User: What is the target?

Model: It is a Sel1 repeat family protein from Gammaproteobacteria, possibly just one domain of it.

User: Here are the sequences.

Target: MRKHMLVALFCLFCSGLSHAAFEDGMAAYEKGDYASAYAEFLQAAQQGNVHAQGKLGALYLYGVGVAKDYIQAYAWLDLAAGQGDTAAEKFRDAVADQLTTQQLREAAVLAEDYYDQYVLPFKD

Starting binder, 64 residues: QKKSNKSDKEIIKEVQKENEKIMKKIYKKYPPSSSSSFFDQLKLLLKAAKETLEKLLKEKRKKQ

Folding the sequences together gives this model.
Amino acid sequence: MRKHMLVALFCLFCSGLSHAAFEDGMAAYEKGDYASAYAEFLQAAQQGNVHAQGKLGALYLYGVGVAKDYIQAYAWLDLAAGQGDTAAEKFRDAVADQLTTQQLREAAVLAEDYYDQYVLPFKD
Amino acid sequence: QKKSNKSDKEIIKEVQKENEKIMKKIYKKYPPSSSSSFFDQLKLLLKAAKETLEKLLKEKRKKQ
């Protein structure tokens, strides 16, 4: 079997897993299963899905499916905003208003760490 | 010395007020194009947040 074919099939499989987790998160959210929506969006976000990163940040901002956490919200929203999610940019700005200067510094450090883990590896 | 005696009902109300305030700030700065879509999104989000908080508070009491 050719190595190039196996690599291509593996890449398609991994890309499909991230998309499937996002779709499952949306379905769970629509039926009111917010804990499952959080778990699915977290999985997809950690696999580089920009839309899942934006959704996950909004869940932390309002405490949907997970306890409210403004530092987590900022970090995930900043990832999605930096990748062109304009809704995430709006939510990020709103959560920044809720943070002290020290908390904003902490959130920015976390965003940089998340960028290295969940954005950079999935860029071309 | 005494810990807060806020009921779960009071905690939920305060969190809902905070979420409404944040949402209103966003829509004031970035007005949506449709007011019906805005109210529907707000209602769903506030409901989802309330249900989550109720569940978390119930689980906290079970662990005691």
């Amino acid at each position: 079997m050719r190595k190039h074919m196996l690599v291509a099939l593996f890449c398609l499989f991994c890309s499909g897993l991230s998309h499937a987790a996002f779709e499952d998160g949306m379905a769970a959210y629509e039926k009111g299963d917010y804990a499952s929506a959080y778990a699915e969006f977290l999985q997809a976000a950690q696999q580089g899905n920009v839309h899942a990163q934006g959704k996950l940040g909004a869940l932390y901002l309002y405490g949907v499916g997970v306890a409210k956490d403004y530092i987590q919200a900022y970090a995930w929203l900043d990832l999605a905003a930096g990748q062109g999610d304009t809704a995430a940019e709006k939510f990020r700005d709103a959560v920044a208003d809720q943070l002290t200067t020290q908390q904003l510094r902490e959130a920015a450090v976390l965003a940089e760490d998340y960028y290295d883990q969940y954005v950079l590896p999935f860029k071309d | 010395q005494k810990k807060s005696n806020k009921s779960d009902k009071e905690i939920i109300k305060e969190v809902q007020k905070e979420n409404e305030k944040i949402m209103k700030k966003i829509y004031k700065k970035y007005p949506p194009s449709s007011s019906s879509s805005f109210f529907d999104q707000l209602k769903l989000l506030l409901k989802a947040a309330k249900e989550t908080l109720e569940k978390l508070l119930k689980e906290k009491r079970k662990k005691q």

Where is the site?

Model: The binder's two helices lie against a surface of target helices and a loop running from Gly63 to Lys68. The site is rich in aromatic residues, including Tyr29, Tyr34, Tyr62, Tyr70 and Phe91, with charged ones such as Lys55, Lys90 and Asp93 among them. All structures and binding outcomes here come from computation, with nothing measured.

User: What's the likely effect of M23Y?

Model: Likely a gain in binding, so it is carried forward. On the first helix, the old methionine and the new tyrosine both only graze target Tyr62, while binder Leu56 loses touch with target Ala67. These contacts don't explain the gain.

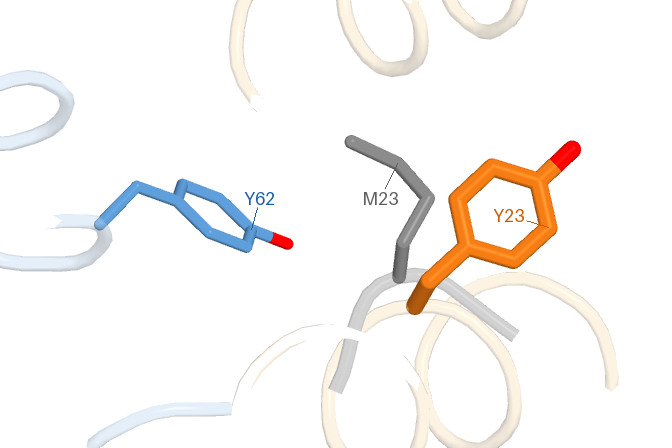
M23Y beside target Tyr62, with the old side chain gray, the new one orange and target residues blue. These views use one predicted model apiece and draw its polar contacts as dashes; the description keeps to bonds found in a majority of the models.

User: Which direction does binding move with F38K?

Model: Sharply downward in the prediction, so Phe38 stays. On the second helix, it rests against target Ala87, Lys90 and Phe91; with lysine, no reliable binding arrangement emerges. Presumably the patch needs a broad nonpolar ring, and a positive charge sits poorly beside target Lys90.

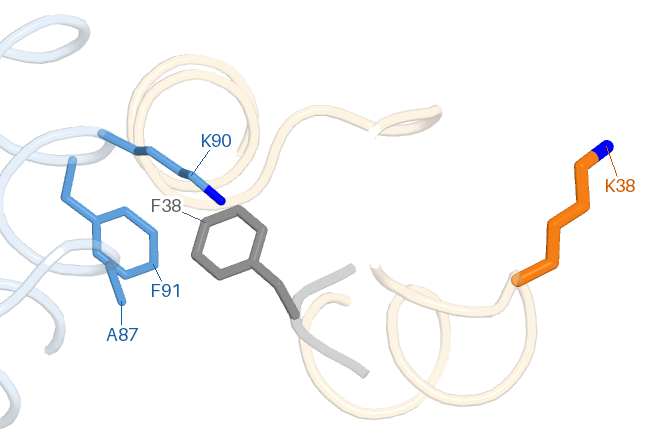
F38K laid onto the earlier design's pose, with target Ala87, Lys90 and Phe91.

User: If F38L and A49Y were adopted together, would they be worth keeping?

Model: No, predicted binding declines steeply. Binder Phe38 covers the same patch and Ala49 sits against target Tyr62, but the variant cannot be placed with confidence. Leucine may fill too little space, or tyrosine demand too much; this pair cannot tell us which.

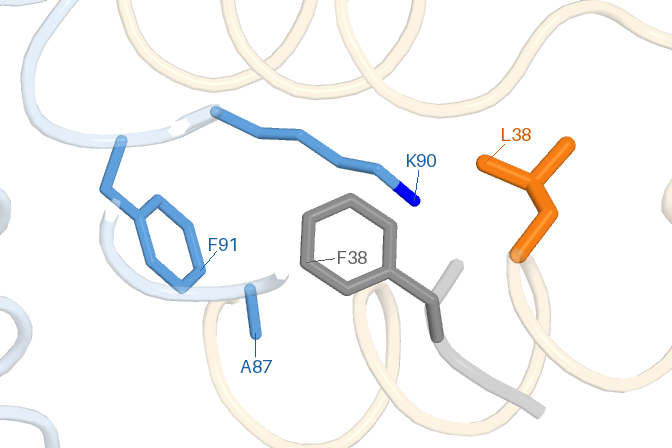
F38L overlaid on the earlier pose, with target Ala87, Lys90 and Phe91.

User: Does the S35G variant bind less or more avidly than the best design so far?

Model: More avidly, by prediction, and it is kept. This position lies in the loop between the binder's helices, and neither residue makes lasting contact with the target. Glycine may let the loop turn more easily, though the contacts offer no explanation.

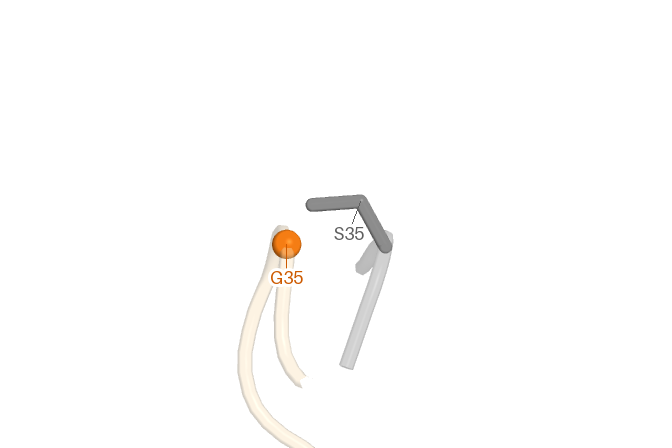
S35G, with no target residue near enough to draw.

User: How does the variant with L42E and A48R stack up against the best design so far?

Model: Far behind it in the model, so both are dropped. Binder Leu42 nestles against target Tyr62 and Phe91, and Ala48 against target Tyr29, Tyr34 and Val64. The variant finds no dependable fit. Burying either charge could be costly, as could arginine's bulk, but neither replacement can be singled out.

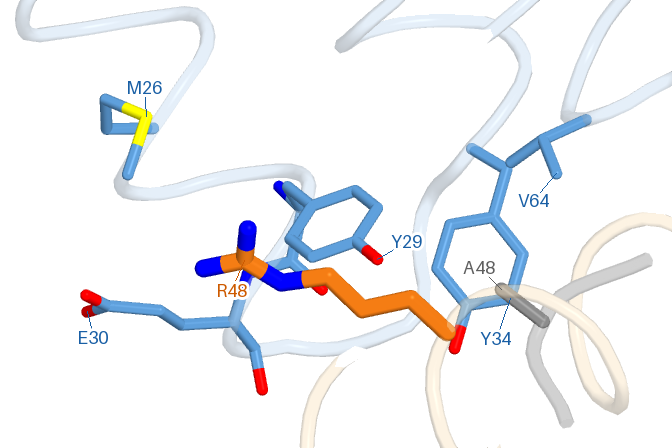
A48R overlaid on the earlier pose, with target Met26, Tyr29, Glu30, Tyr34 and Val64.

User: What's the likely effect of A48G?

Model: Likely a gain in binding, and it joins the design. Alanine presses on target Tyr29, Tyr34 and Val64, whereas glycine only brushes Tyr34, Gly63 and Val64. Binder Glu51 also loses its hydrogen bond to target Tyr34. Since less contact fares better, removing the methyl group may let the helix settle more comfortably.

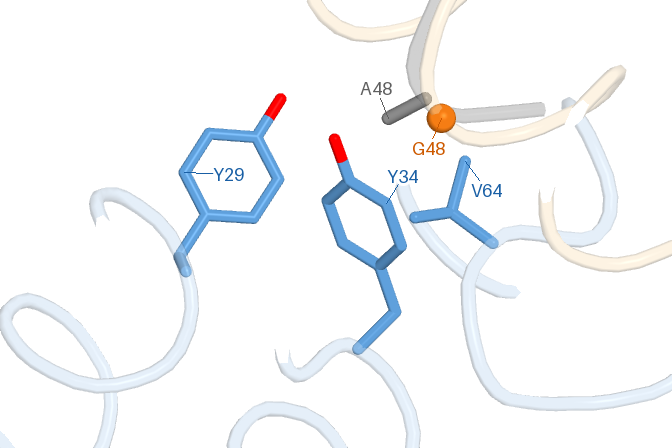
A48G with target Tyr29, Tyr34 and Val64.

User: Which direction does binding move with Q41E and L56M?

Model: Upward in the prediction, and both are carried forward. Binder Gln41 hardly reaches target Tyr29 and Lys55, while glutamate forms a salt bridge with Lys55. Farther along the helix, Leu56 has no stable contact, while methionine lies against target Val66. Either the charge pairing or the nonpolar contact could be responsible.

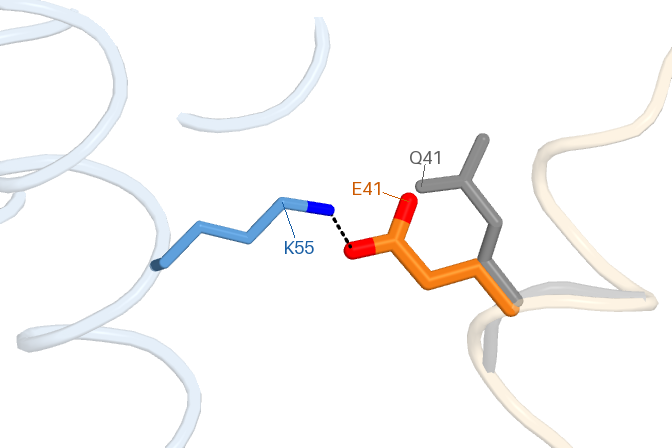
Q41E with target Lys55.

User: If L42Q were adopted, would it be worth keeping?

Model: Yes, predicted binding improves, so it becomes the best design so far. Leucine lies against target Tyr62 and Phe91; glutamine keeps the Phe91 contact and hydrogen bonds to Tyr62. A neutral amide plausibly suits the partly polar tyrosine. The gain comes despite binder Lys29 losing its salt bridge to target Asp93, and binder Leu45 leaving target Ala58 and Phe91.

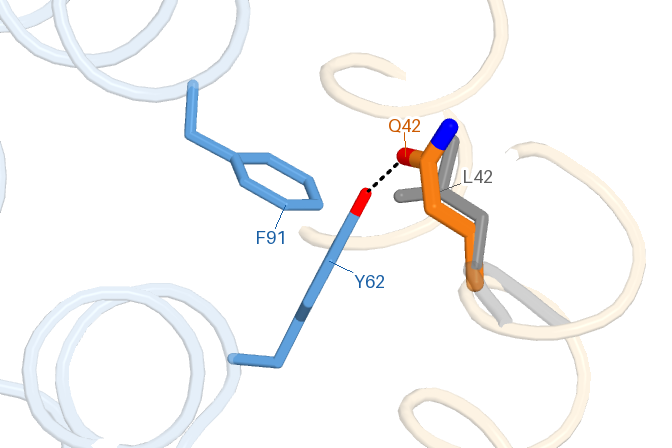
L42Q with target Tyr62 and Phe91.

User: Does the K60E variant bind less or more avidly?

Model: About equally avidly, by prediction, so Lys60 stays. Near the end of the second helix, neither side chain holds on to the target, which probably explains why reversing the charge matters so little.

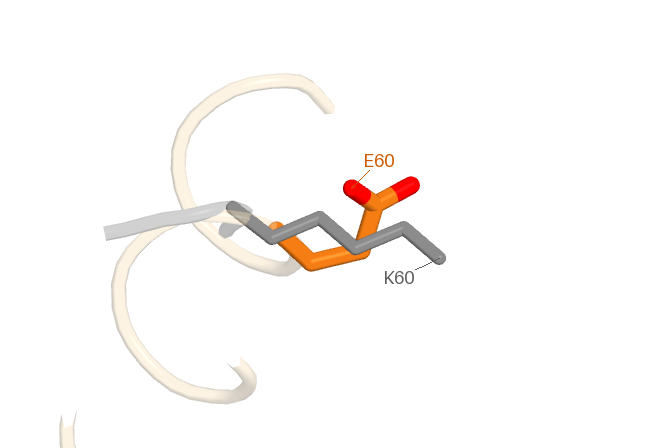
K60E, with no target residue near enough to draw.

User: How does the Y23K variant stack up?

Model: Behind the best design so far in predicted binding, so Tyr23 remains. Lysine skims target Tyr62 much as tyrosine does. Binder Lys29 regains target Asp93, and binder Leu45 regains target Ala58 and Phe91, without rescuing the variant. Tyrosine outdoes both methionine and lysine here, for reasons the contacts don't reveal.

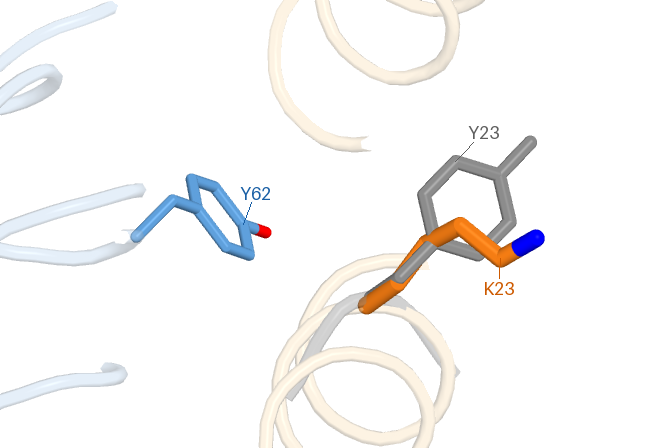
Y23K beside target Tyr62.

User: What's the likely effect of E41Y?

Model: Likely a loss in binding, so it is set aside. In the best design so far, binder Glu41 now only grazes target Tyr29 and Lys55. Tyrosine lies against both and reaches target Phe91 too. The added contact doesn't pay, perhaps because a negative charge near Lys55 is worth more.

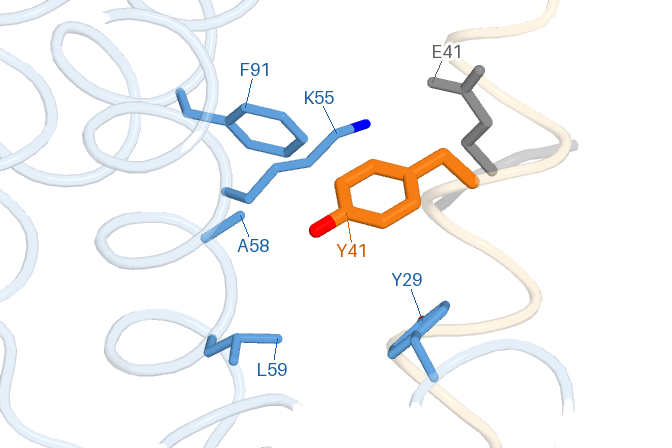
E41Y with target Tyr29, Lys55, Ala58, Leu59 and Phe91.

User: Which direction does binding move with E51I?

Model: Nowhere much; the prediction stays flat, and Glu51 is retained. Both side chains lean on target Tyr34, suggesting that this contact can use either glutamate's carbon stem or a nonpolar branch.

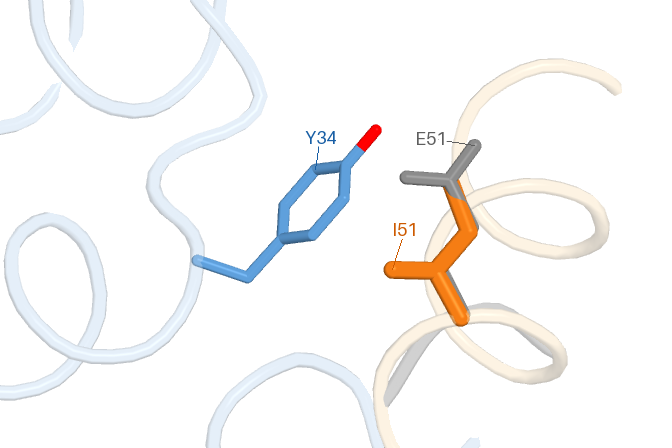
E51I with target Tyr34.

User: If L45R were adopted, would it be worth keeping?

Model: No, predicted binding falls steeply. Binder Leu45 sits among target Tyr29, Tyr62 and Val64, and also makes a backbone hydrogen bond with Tyr29. With arginine, the model cannot settle on a bound arrangement. A long, charged side chain probably has no place in this largely nonpolar hollow.

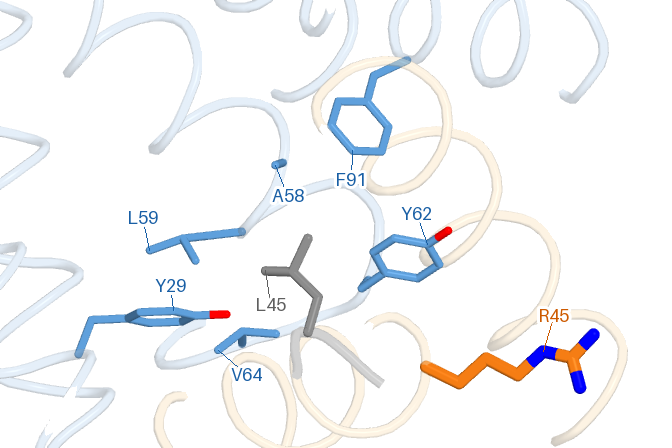
L45R overlaid on the earlier pose, with target Tyr29, Ala58, Leu59, Tyr62, Val64 and Phe91.

User: Does the K62A variant bind less or more avidly?

Model: About equally avidly in the model, so it isn't adopted. Binder Lys62, near the chain's end, has no persistent partner on the target, and neither does alanine. Trimming it seems to remove nothing the interface uses.

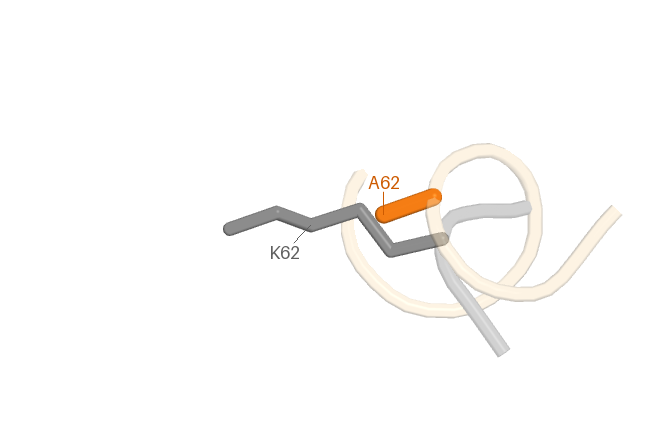
K62A, with no target residue near enough to draw.

User: How does the A49I variant stack up?

Model: Far behind, by prediction, so Ala49 stays. Its methyl group meets target Tyr62, and with isoleucine no trustworthy complex appears. The gap is probably too narrow for a branched side chain. That also makes A49Y a suspect in the earlier pair, without clearing F38L.

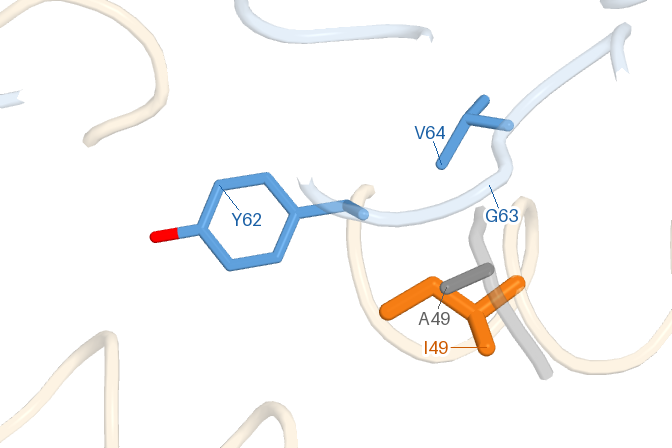
A49I with target Tyr62, Gly63 and Val64.

User: What's the likely effect of E41D?

Model: Likely a loss in binding, so Glu41 is kept. The shorter aspartate still brushes target Tyr29 but no longer reaches Lys55, suggesting that length matters along with charge.

The wider interface shifts too. Binder Tyr23, Phe39 and Thr52 settle against target Tyr62, Ala58 and Val66, respectively. However, binder Tyr30 and Gln42 lose their hydrogen bonds to target Asp93 and Tyr62, and binder Phe38 leaves target Lys90.

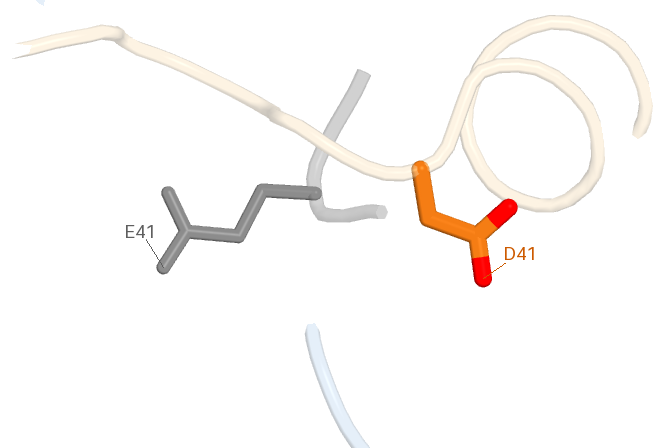
E41D with the old binder laid onto the new pose and no target residue near enough to draw.

User: Which direction does binding move with I26F and D40I?

Model: Sharply downward in the prediction, so neither is kept. Binder Ile26 rests on target Phe91 and Ala94, and phenylalanine adds Lys90. Binder Asp40 has no regular partner, while isoleucine meets target Tyr29.

Elsewhere, binder Phe38 trades target Lys90 for Gly54 and Lys55, and binder Ser37 gains a backbone hydrogen bond with Lys55. Binder Ile22 loses target Tyr70, and binder Tyr30 loses its bond to target Asp93. The binder seems to shift unfavorably, though either replacement could be the cause.

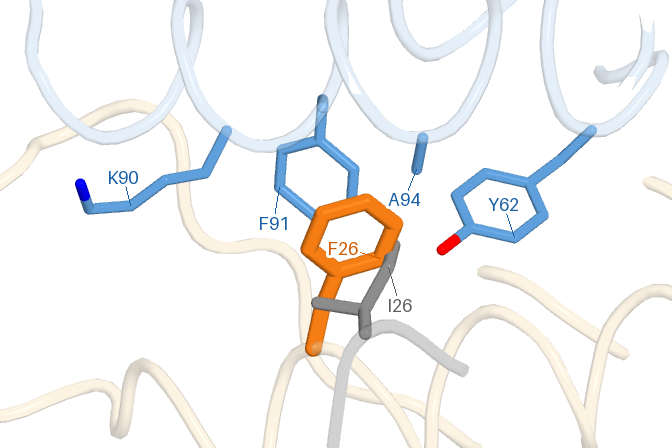
I26F with target Tyr62, Lys90, Phe91 and Ala94.

User: If D40I alone were adopted, would it be worth keeping?

Model: No, predicted binding again declines steeply. Here neither residue maintains contact with the target, yet binder Ile22 slips off target Tyr62 and binder Phe38 off target Lys90. Aspartate may stabilize the start of the second helix, but direct contacts don't explain the loss. D40I is damaging enough by itself, leaving the effect of I26F unknown.

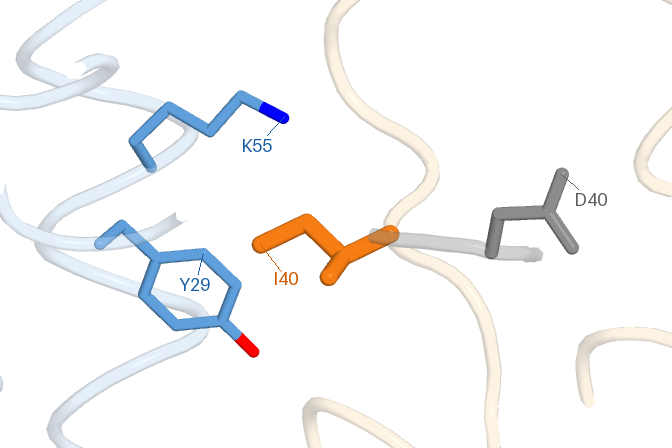
D40I with the old binder laid onto the new pose, showing target Tyr29 and Lys55.

User: Which design is best overall?

Model: The one carrying M23Y, S35G, Q41E, L42Q, A48G and L56M. It is predicted to bind far better than the starting binder, with a confidently modelled interface.

Final sequence: QKKSNKSDKEIIKEVQKENEKIYKKIYKKYPPSSGSSFFDEQKLLLKGAKETLEKMLKEKRKKQ

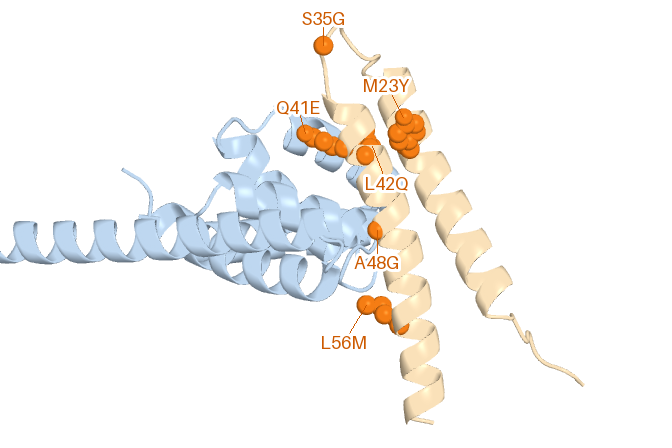
The whole final complex, with the target pale blue, the binder pale orange and side chains that differ from the start as orange spheres.

User: What does this target want from a binder?

Model: The predictions favor a close fit around target Tyr62 and Phe91. On the binder's second helix, that means aromatic Phe38, neutral hydrogen-bonding Gln42, nonpolar Leu45, and very small residues at Gly48 and Ala49. Binder Leu46 also meets target Tyr62, Thr52 hydrogen bonds to the backbone of target Gly65, and Met56 covers target Val66 and Ala67.

On the first helix and adjoining loop, binder Ile22 and Ile26 supply nonpolar contact, while Glu18, Asn19 and Tyr30 hydrogen bond to target Tyr70, Lys68 and Asp93, respectively. None of these five is varied alone, so their importance is inferred from the structure.

The predictions also favor binder Tyr23, Gly35, Asp40 and Glu41, despite little direct contact, and tolerate the replacements tried at 51, 60 and 62. They argue against positive charge at binder positions 38 and 45, bulk at 49, isoleucine at 40, and either shortening Glu41 or exchanging it for tyrosine.